An isoleucine on a strand of the target lay at the centre of the site, with a phenylalanine, some glutamates and an arginine around it. The target was a MerR family transcriptional regulator from Lachnospiraceae, possibly just one domain of it, and the binder was a nanobody. Structures and effects on binding all came from prediction, and none was measured in a laboratory.

Target sequence: MNRKNYLYSSGEFAKLTGVNKRTLHYYNEIGLFRPEIIGENGYHYYTCFQFTELELILTLRKIGLSIDEIKDYSSRPSDESFTEMMTKNKHPPA

Starting nanobody: QVQLQQSGGGLVQAGGSLRLSCAASGRNFRGRAFGWFRQAPGKEREFVGGITRRYGVTTYADSVRGRFTISRDDAKATVYLQMNSLKPEDTAVYYCATNTTGSLSFSPSYYDIWGQGTQVTVSS

The two are predicted to dock like this:
Amino acid sequence: MNRKNYLYSSGEFAKLTGVNKRTLHYYNEIGLFRPEIIGENGYHYYTCFQFTELELILTLRKIGLSIDEIKDYSSRPSDESFTEMMTKNKHPPA
Amino acid sequence: QVQLQQSGGGLVQAGGSLRLSCAASGRNFRGRAFGWFRQAPGKEREFVGGITRRYGVTTYADSVRGRFTISRDDAKATVYLQMNSLKPEDTAVYYCATNTTGSLSFSPSYYDIWGQGTQVTVSS
């Protein structure tokens, strides 16, 4: 496994992001935020690219988006704006 | 309803190169991780390498590291396996695979969508 990309165990990732491991486990179970890599030992690993992704998810939850709305936003082509997503999901823009 | 169509493969001399292609139909190619697996006669399917969703972080089995390269082309919705310095031990049916979860896994059990398989035969 290429360590230059800084793979993080669930415990390491939880510690660095300030969420608990139970929250990471829950997000994985419901498909909101999943580890990038499942290793040979079955352990879950996150990459350095996922810090920003988790921060965005936590922010969207804080402003009131449902889990399904966040999943829908995350699956969109990169050119669709946040405002368009909020409008389609009947959330007024701030 | 994602389908994986493989192409490439064939017979090559030891030391040679081949590129396998795995074209994905359906939506959300960028959100999918892809694994490459191979199966020699009488053996279980084994992980060759894979590529993560979106940013394309690659990982490889030790037996192929430094010889094989995986890449993705989002515009063509295609994943490639470039195989260099091929050895007779690389002879196998090669499969690409993906899943609905988006995680890259070393285990075949994490994948529910498989390509049809491509024979690679390396002569000595």
């Amino acid at each position: 496994m290429n360590r230059k990309n800084y793979l993080y165990s669930s415990g390491e990732f939880a510690k660095l992001t300030g969420v608990n491991k139970r929250t990471l486990h829950y997000y994985n179970e419901i498909g909101l935020f999943r580890p990038e890599i499942i290793g040979e030992n079955g352990y879950h690993y996150y990459t350095c690219f996922q810090f920003t992704e988790l921060e965005l998810i936590l922010t969207l939850r804080k402003i009131g988006l449902s889990i399904d709305e966040i999943k829908d936003y995350s699956s969109r082509p990169s050119d669709e704006s946040f405002t368009e997503m909020m409008t389609k999901n009947k959330h007024p823009p701030a | 309803q994602v389908q994986l169509q493989q192409s490439g493969g064939g017979l090559v001399q030891a030391g040679g190169s081949l590129r396998l292609s795995c074209a994905a139909s359906g939506r959300n190619f960028r959100g999918r991780a892809f694994g490459w697996f191979r199966q020699a006669p009488g053996k279980e399917r084994e992980f060759v390498g894979g590529i993560t969703r979106r940013y394309g972080v690659t990982t490889y089995a030790d037996s192929v590291r430094g010889r094989f390269t995986i890449s993705r082309d989002d515009a063509k919705a295609t994943v490639y396996l470039q195989m260099n310095s091929l050895k007779p031990e690389d002879t196998a049916v090669y499969y690409c695979a993906t899943n609905t979860t988006g995680s890259l896994s070393f285990s075949p059990s994490y994948y529910d969508i498989w390509g049809q398989g491509t024979q690679v035969t390396v002569s000595s």

Numbering runs sequentially along each chain, without an antibody scheme. The central isoleucine was the target's I38. In the starting model, the binder's CDR3 ran alongside it, with L104 and F106 making backbone hydrogen bonds to that strand. From the binder's CDR2, R53 formed salt bridges with the target's E36 and E53, while Y55 and V57 rested on the target's F49. Each round made substitutions in the baseline, meaning the best binder up to that point, and was judged against it.

When R53K, R54G and Y55F were tried in CDR2, the prediction came out behind the baseline. Lysine kept the salt bridge to the target's E53 but lost both the bridge and the packing with E36. G54 gave up faint contacts with the target's E53 and S74, and F55 still lay against F49. Arginine's broad charged group may have spanned the glutamates better than lysine could, though the substitutions were not separated.

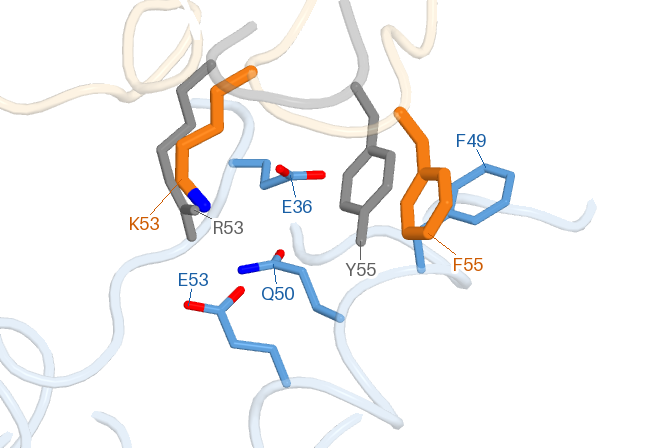
R53K and Y55F near the target's E36, F49 and E53, with old side chains in gray, new ones in orange and target residues in blue. Only one of the repeated predictions is pictured each time, with dashes for its possible hydrogen bonds; the description keeps to bonds found in a majority of the models.

With R53H and Y55I, the binder ranked far below the baseline in predicted binding. It could not be placed reliably on the target, so the new contacts were unknown. Histidine is shorter than arginine and mostly uncharged, which probably cost the salt bridges, and isoleucine may also have sat differently against the target's F49.

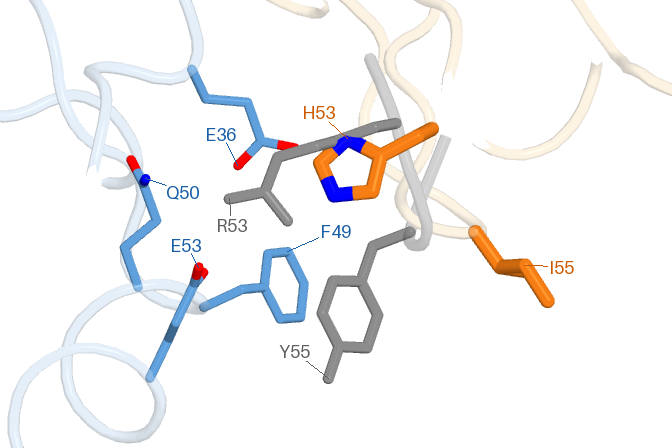
R53H and Y55I beside the target's E36, F49, Q50 and E53.

Consider next S103H, alone in CDR3. It hurt predicted binding badly, leaving no trustworthy model of the complex. The serine had hydrogen-bonded to the backbone of the target's P35 and nestled against I38. A rigid ring was plausibly hard to fit so close to the target's main chain.

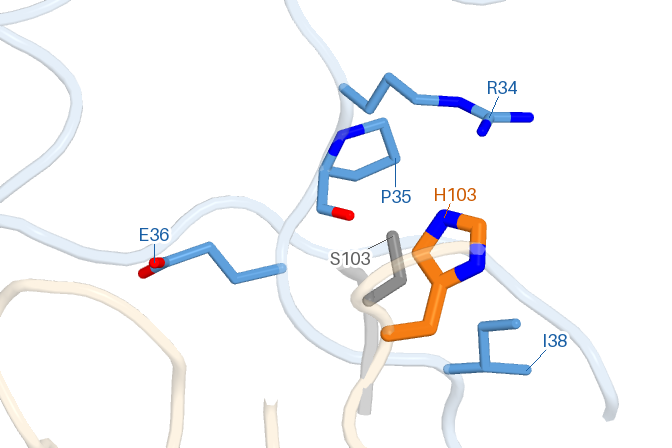
S103H with the target's R34, P35, E36 and I38.

Round four examined R53Y, Y55H and S103F. Predicted binding was greatly diminished, again without a dependable pose. Tyrosine could not form salt bridges with the target's glutamates, and phenylalanine put another ring at binder position 103. Either might have sufficed, which left the effect of Y55H unknown.

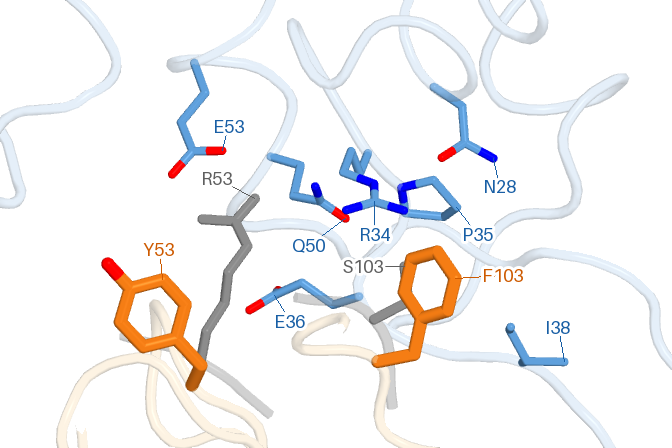
S103F and R53Y among the target's R34, P35, E36, I38 and E53.

When V57M, L104W and S105K were tried, the prediction fell far behind the baseline. In the baseline, V57 touched the target's F49, L104 paired its backbone with E36 and I38, and S105 leaned on I38. Every replacement was larger, so crowding was a reasonable guess, but no credible pose emerged to show where.

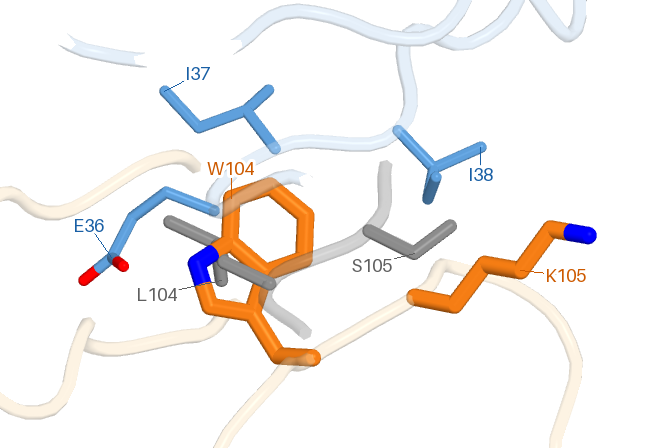
L104W and S105K along the target's E36, I37 and I38.

With T101M and F106Y in CDR3, the binder ranked above the baseline in predicted binding. Methionine still lay against the target's R34, although the backbone hydrogen bond to it was gone. Tyrosine kept the backbone bond to the target's I38 and the packing on G39 and E40, while losing touch with M1. Methionine can suit the hydrocarbon stem of an arginine, but the contacts did not explain the gain. Both substitutions entered the baseline.

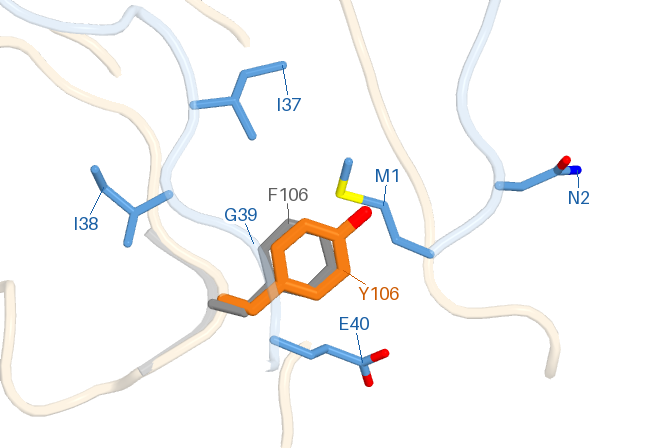
F106Y near the target's M1, I38, G39 and E40.

Now take T100N, S105A and S109G, also in CDR3. Together they helped predicted binding and were carried forward. Binder positions 100 and 109 had no lasting contact with the target before or after. A105 only grazed the target's I38, and L104 stopped packing on I37. Since contacts thinned, any benefit may have come from the loop's own shape.

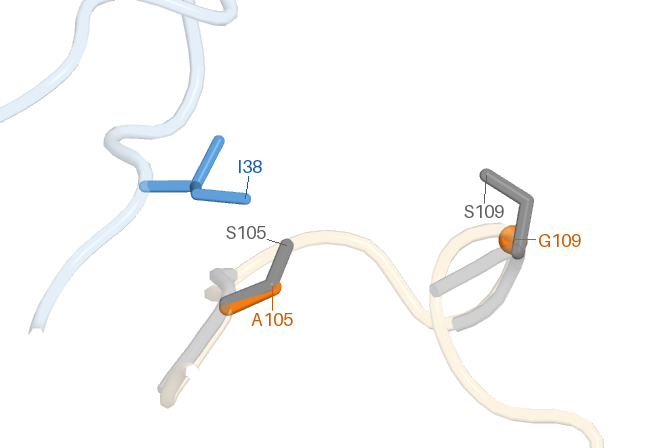
S105A and S109G, with the target's I38.

Round eight examined N28G, T52K and L104S. Predicted binding dropped steeply, and the binder found no convincing position. The binder's N28, in CDR1, had merely brushed the target's S75, whereas T52 had fitted against E36 and I37. A long lysine may have crowded that spot despite the nearby negative charge, or a small serine at 104 may have supported the backbone pairing less well than leucine.

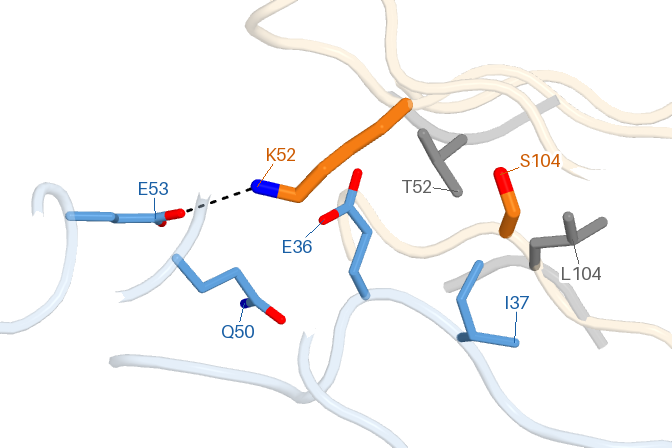
T52K and L104S near the target's E36, I37, Q50 and E53.

When V57F, A105S and Y106F were tried, the prediction came out far behind the baseline. F57 hardly reached the target's F49, where valine had packed well. S105 regained contact with the target's I38, but F106 kept only E40, losing G39 and the backbone bond to I38. Because S105 and F106 had both worked in the starting design, suspicion fell on the bulky F57, which may have disturbed how the binder sat.

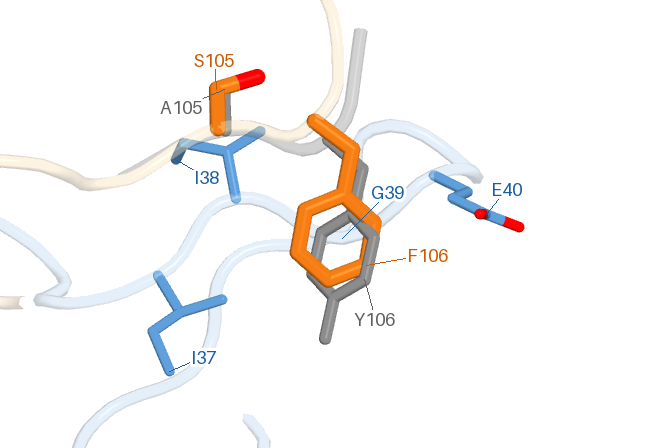
Y106F and A105S beside the target's I37, I38, G39 and E40.

With S103R alone, the binder ranked below the baseline in predicted binding. Arginine kept the hydrogen bond to the target's P35 backbone and the packing on I38, and it added a hydrogen bond to H44. The binder's V57 and A105 also gained packing, on the target's T47 and I38 respectively. However, the new positive charge sat close to the target's R34, and M101 lost its contact there. The flexible side chain apparently found room where histidine had not, but repulsion probably outweighed the additions.

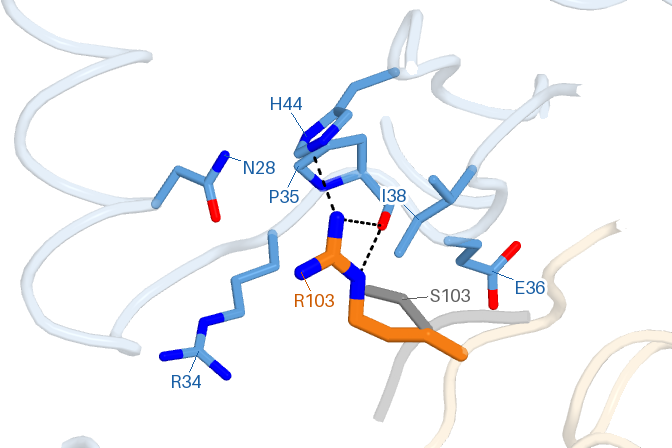
S103R among the target's R34, P35, I38 and H44.

Turn to R30Q in CDR1 and A105T in CDR3. The pair hurt predicted binding. Binder position 30 had no consistent contact in either form. T105 packed on the target's I38 and L104 regained I37, but Y106 lost its backbone hydrogen bond to I38. That bond may have been worth more than the extra packing, although an indirect effect of R30Q remained possible.

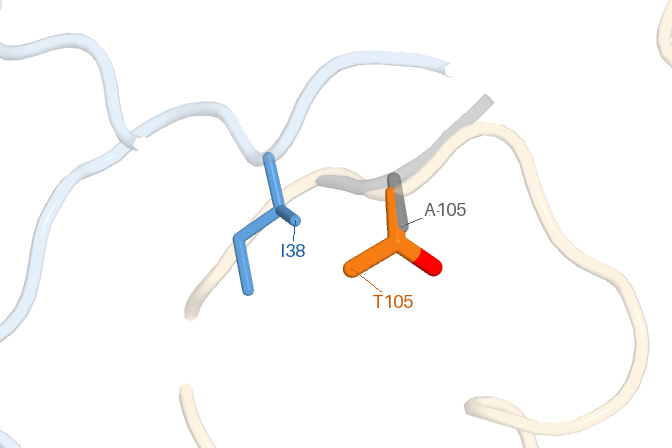
A105T next to the target's I38.

Round twelve examined Y55N and Y106F. Predicted binding was essentially unaffected, and the baseline stayed. Asparagine still rested on the target's F49, and F106 kept the backbone bond to I38 along with the packing on G39 and E40. Unless the effects cancelled, neither the ring at 55 nor the hydroxyl at 106 was needed. This also strengthened the case against V57F in round nine.

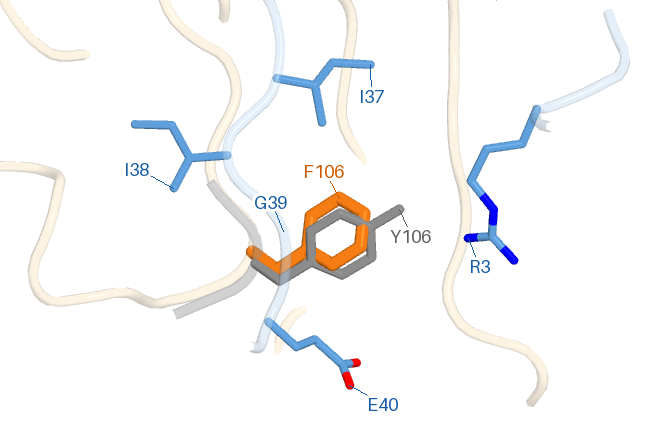
Y106F with the target's I37, I38, G39 and E40.

When A105N and Y106V were tried, the prediction came out about level with the baseline, which was retained. N105 packed on the target's I38, and L104 touched I37 again. Valine preserved tyrosine's backbone bond to the target's I38 and its contacts with G39 and E40. Binder position 106 therefore seemed to act largely through its main chain, with no need for an aromatic ring.

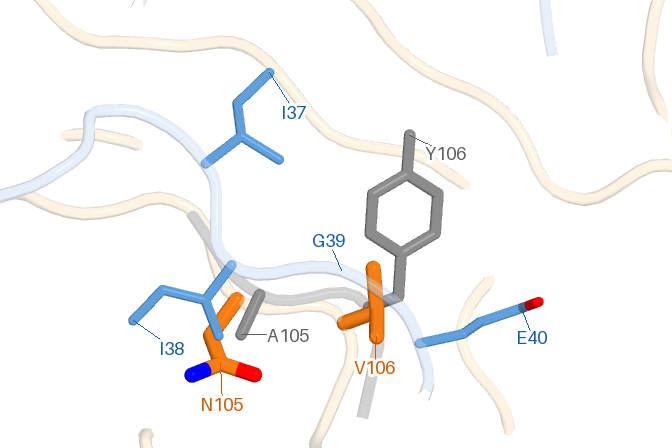
Y106V and A105N along the target's I37, I38, G39 and E40.

With S103G and Y110F, the binder ranked far below the baseline in predicted binding, and its placement became unreliable. Both original residues had packed on the target's I38. Glycine removed a side chain and may have loosened the loop, while phenylalanine removed a hydroxyl that might have helped hold it. Their shares of the loss could not be told apart.

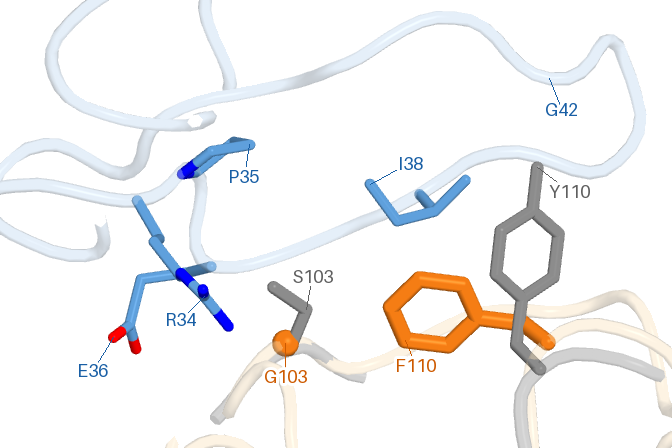
S103G and Y110F near the target's R34, P35, E36 and I38.

Consider A33P, alone in CDR1. It helped predicted binding and joined the baseline. Neither alanine nor proline made steady contact with the target, yet the binder's L104 recovered its packing on the target's I37. Proline restricts the backbone and may have steadied the neighbouring loops. The recovered contact was unlikely to be the whole explanation, since it had also appeared in rounds eleven and thirteen without a gain.

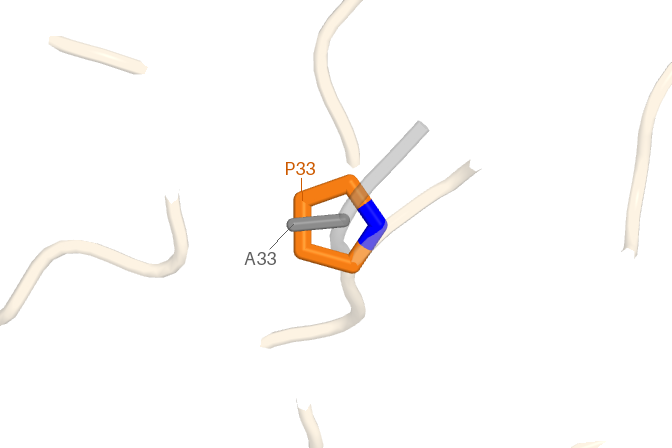
A33P in the binder, with no target residue close enough to be drawn.

Round sixteen examined L104D and Y110V. Predicted binding was sharply diminished, with no reliable pose. Aspartate replaced a hydrophobic side chain that lay on the target's I37 and brought a negative charge near E36. It is also poorly suited to strand-like pairing. Valine at 110 may additionally have been too short to reach the target's I38.

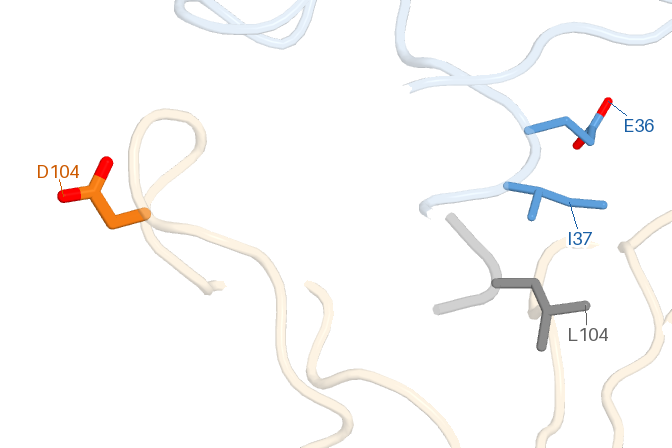
L104D beside the target's E36 and I37, with the variant laid onto the earlier design's pose.

When S103I, L104I and A105I were tried, the prediction came out far behind the baseline. I103 packed along the target from R34 to I38 but lacked the hydrogen bond to P35. I104 kept leucine's backbone bonds and packing, and I105 touched the target's I38. The whole binder shifted, bringing its T59 onto the target's I37 while M101 lost R34 and Y110 lost I38. The run of branched side chains seemed to gain local contact at the expense of the overall fit.

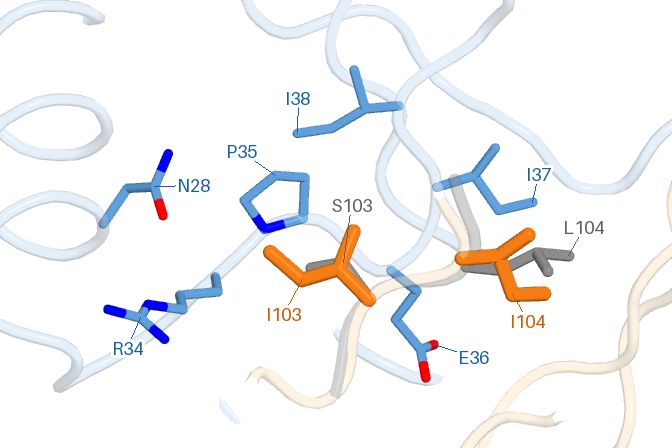
S103I and L104I against the target's R34, P35, E36, I37 and I38.

The best design overall was the baseline from round fifteen, carrying A33P, T100N, T101M, S105A, F106Y and S109G. Its predicted binding was far better than that of the starting nanobody, and its interface was modelled with confidence.

Final sequence: QVQLQQSGGGLVQAGGSLRLSCAASGRNFRGRPFGWFRQAPGKEREFVGGITRRYGVTTYADSVRGRFTISRDDAKATVYLQMNSLKPEDTAVYYCATNNMGSLAYSPGYYDIWGQGTQVTVSS

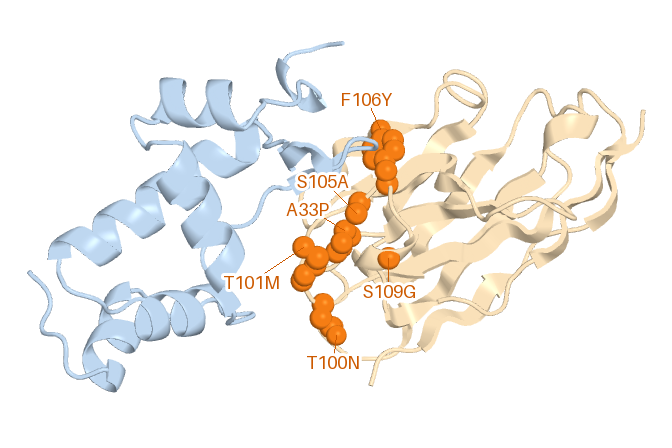
The whole final complex, with the target in pale blue, the binder in pale orange and the side chains that differ from the start as orange spheres.

Taken together, the predictions favored a CDR3 that paired with the target's strand, through backbone bonds from binder position 104 to E36 and I38 and from 106 to I38. They favored serine at 103 against the target's P35, leucine at 104 over I37, and tyrosine at 110 against I38, with methionine at 101 resting on R34. In CDR2 they favored arginine at 53 between the target's E36 and E53, and compact residues at 52 and 57 against I37 and F49 respectively. Several of these preferences rested on substitutions made in groups, whereas the benefit of proline at binder position 33, away from the interface, was seen in isolation.

The predictions allowed more freedom at binder position 55, where asparagine could stand in for tyrosine, and at 106, which accepted tyrosine, phenylalanine or valine. Position 105 worked with modest side chains such as alanine or asparagine. They disfavored rings or positive charge at 103, and they went against designs that gave up the salt bridges at 53, added bulk at 52 or 57, or put a polar residue at 104. Extra contacts brought no predicted advantage when the backbone pairing or the binder's overall position was disturbed.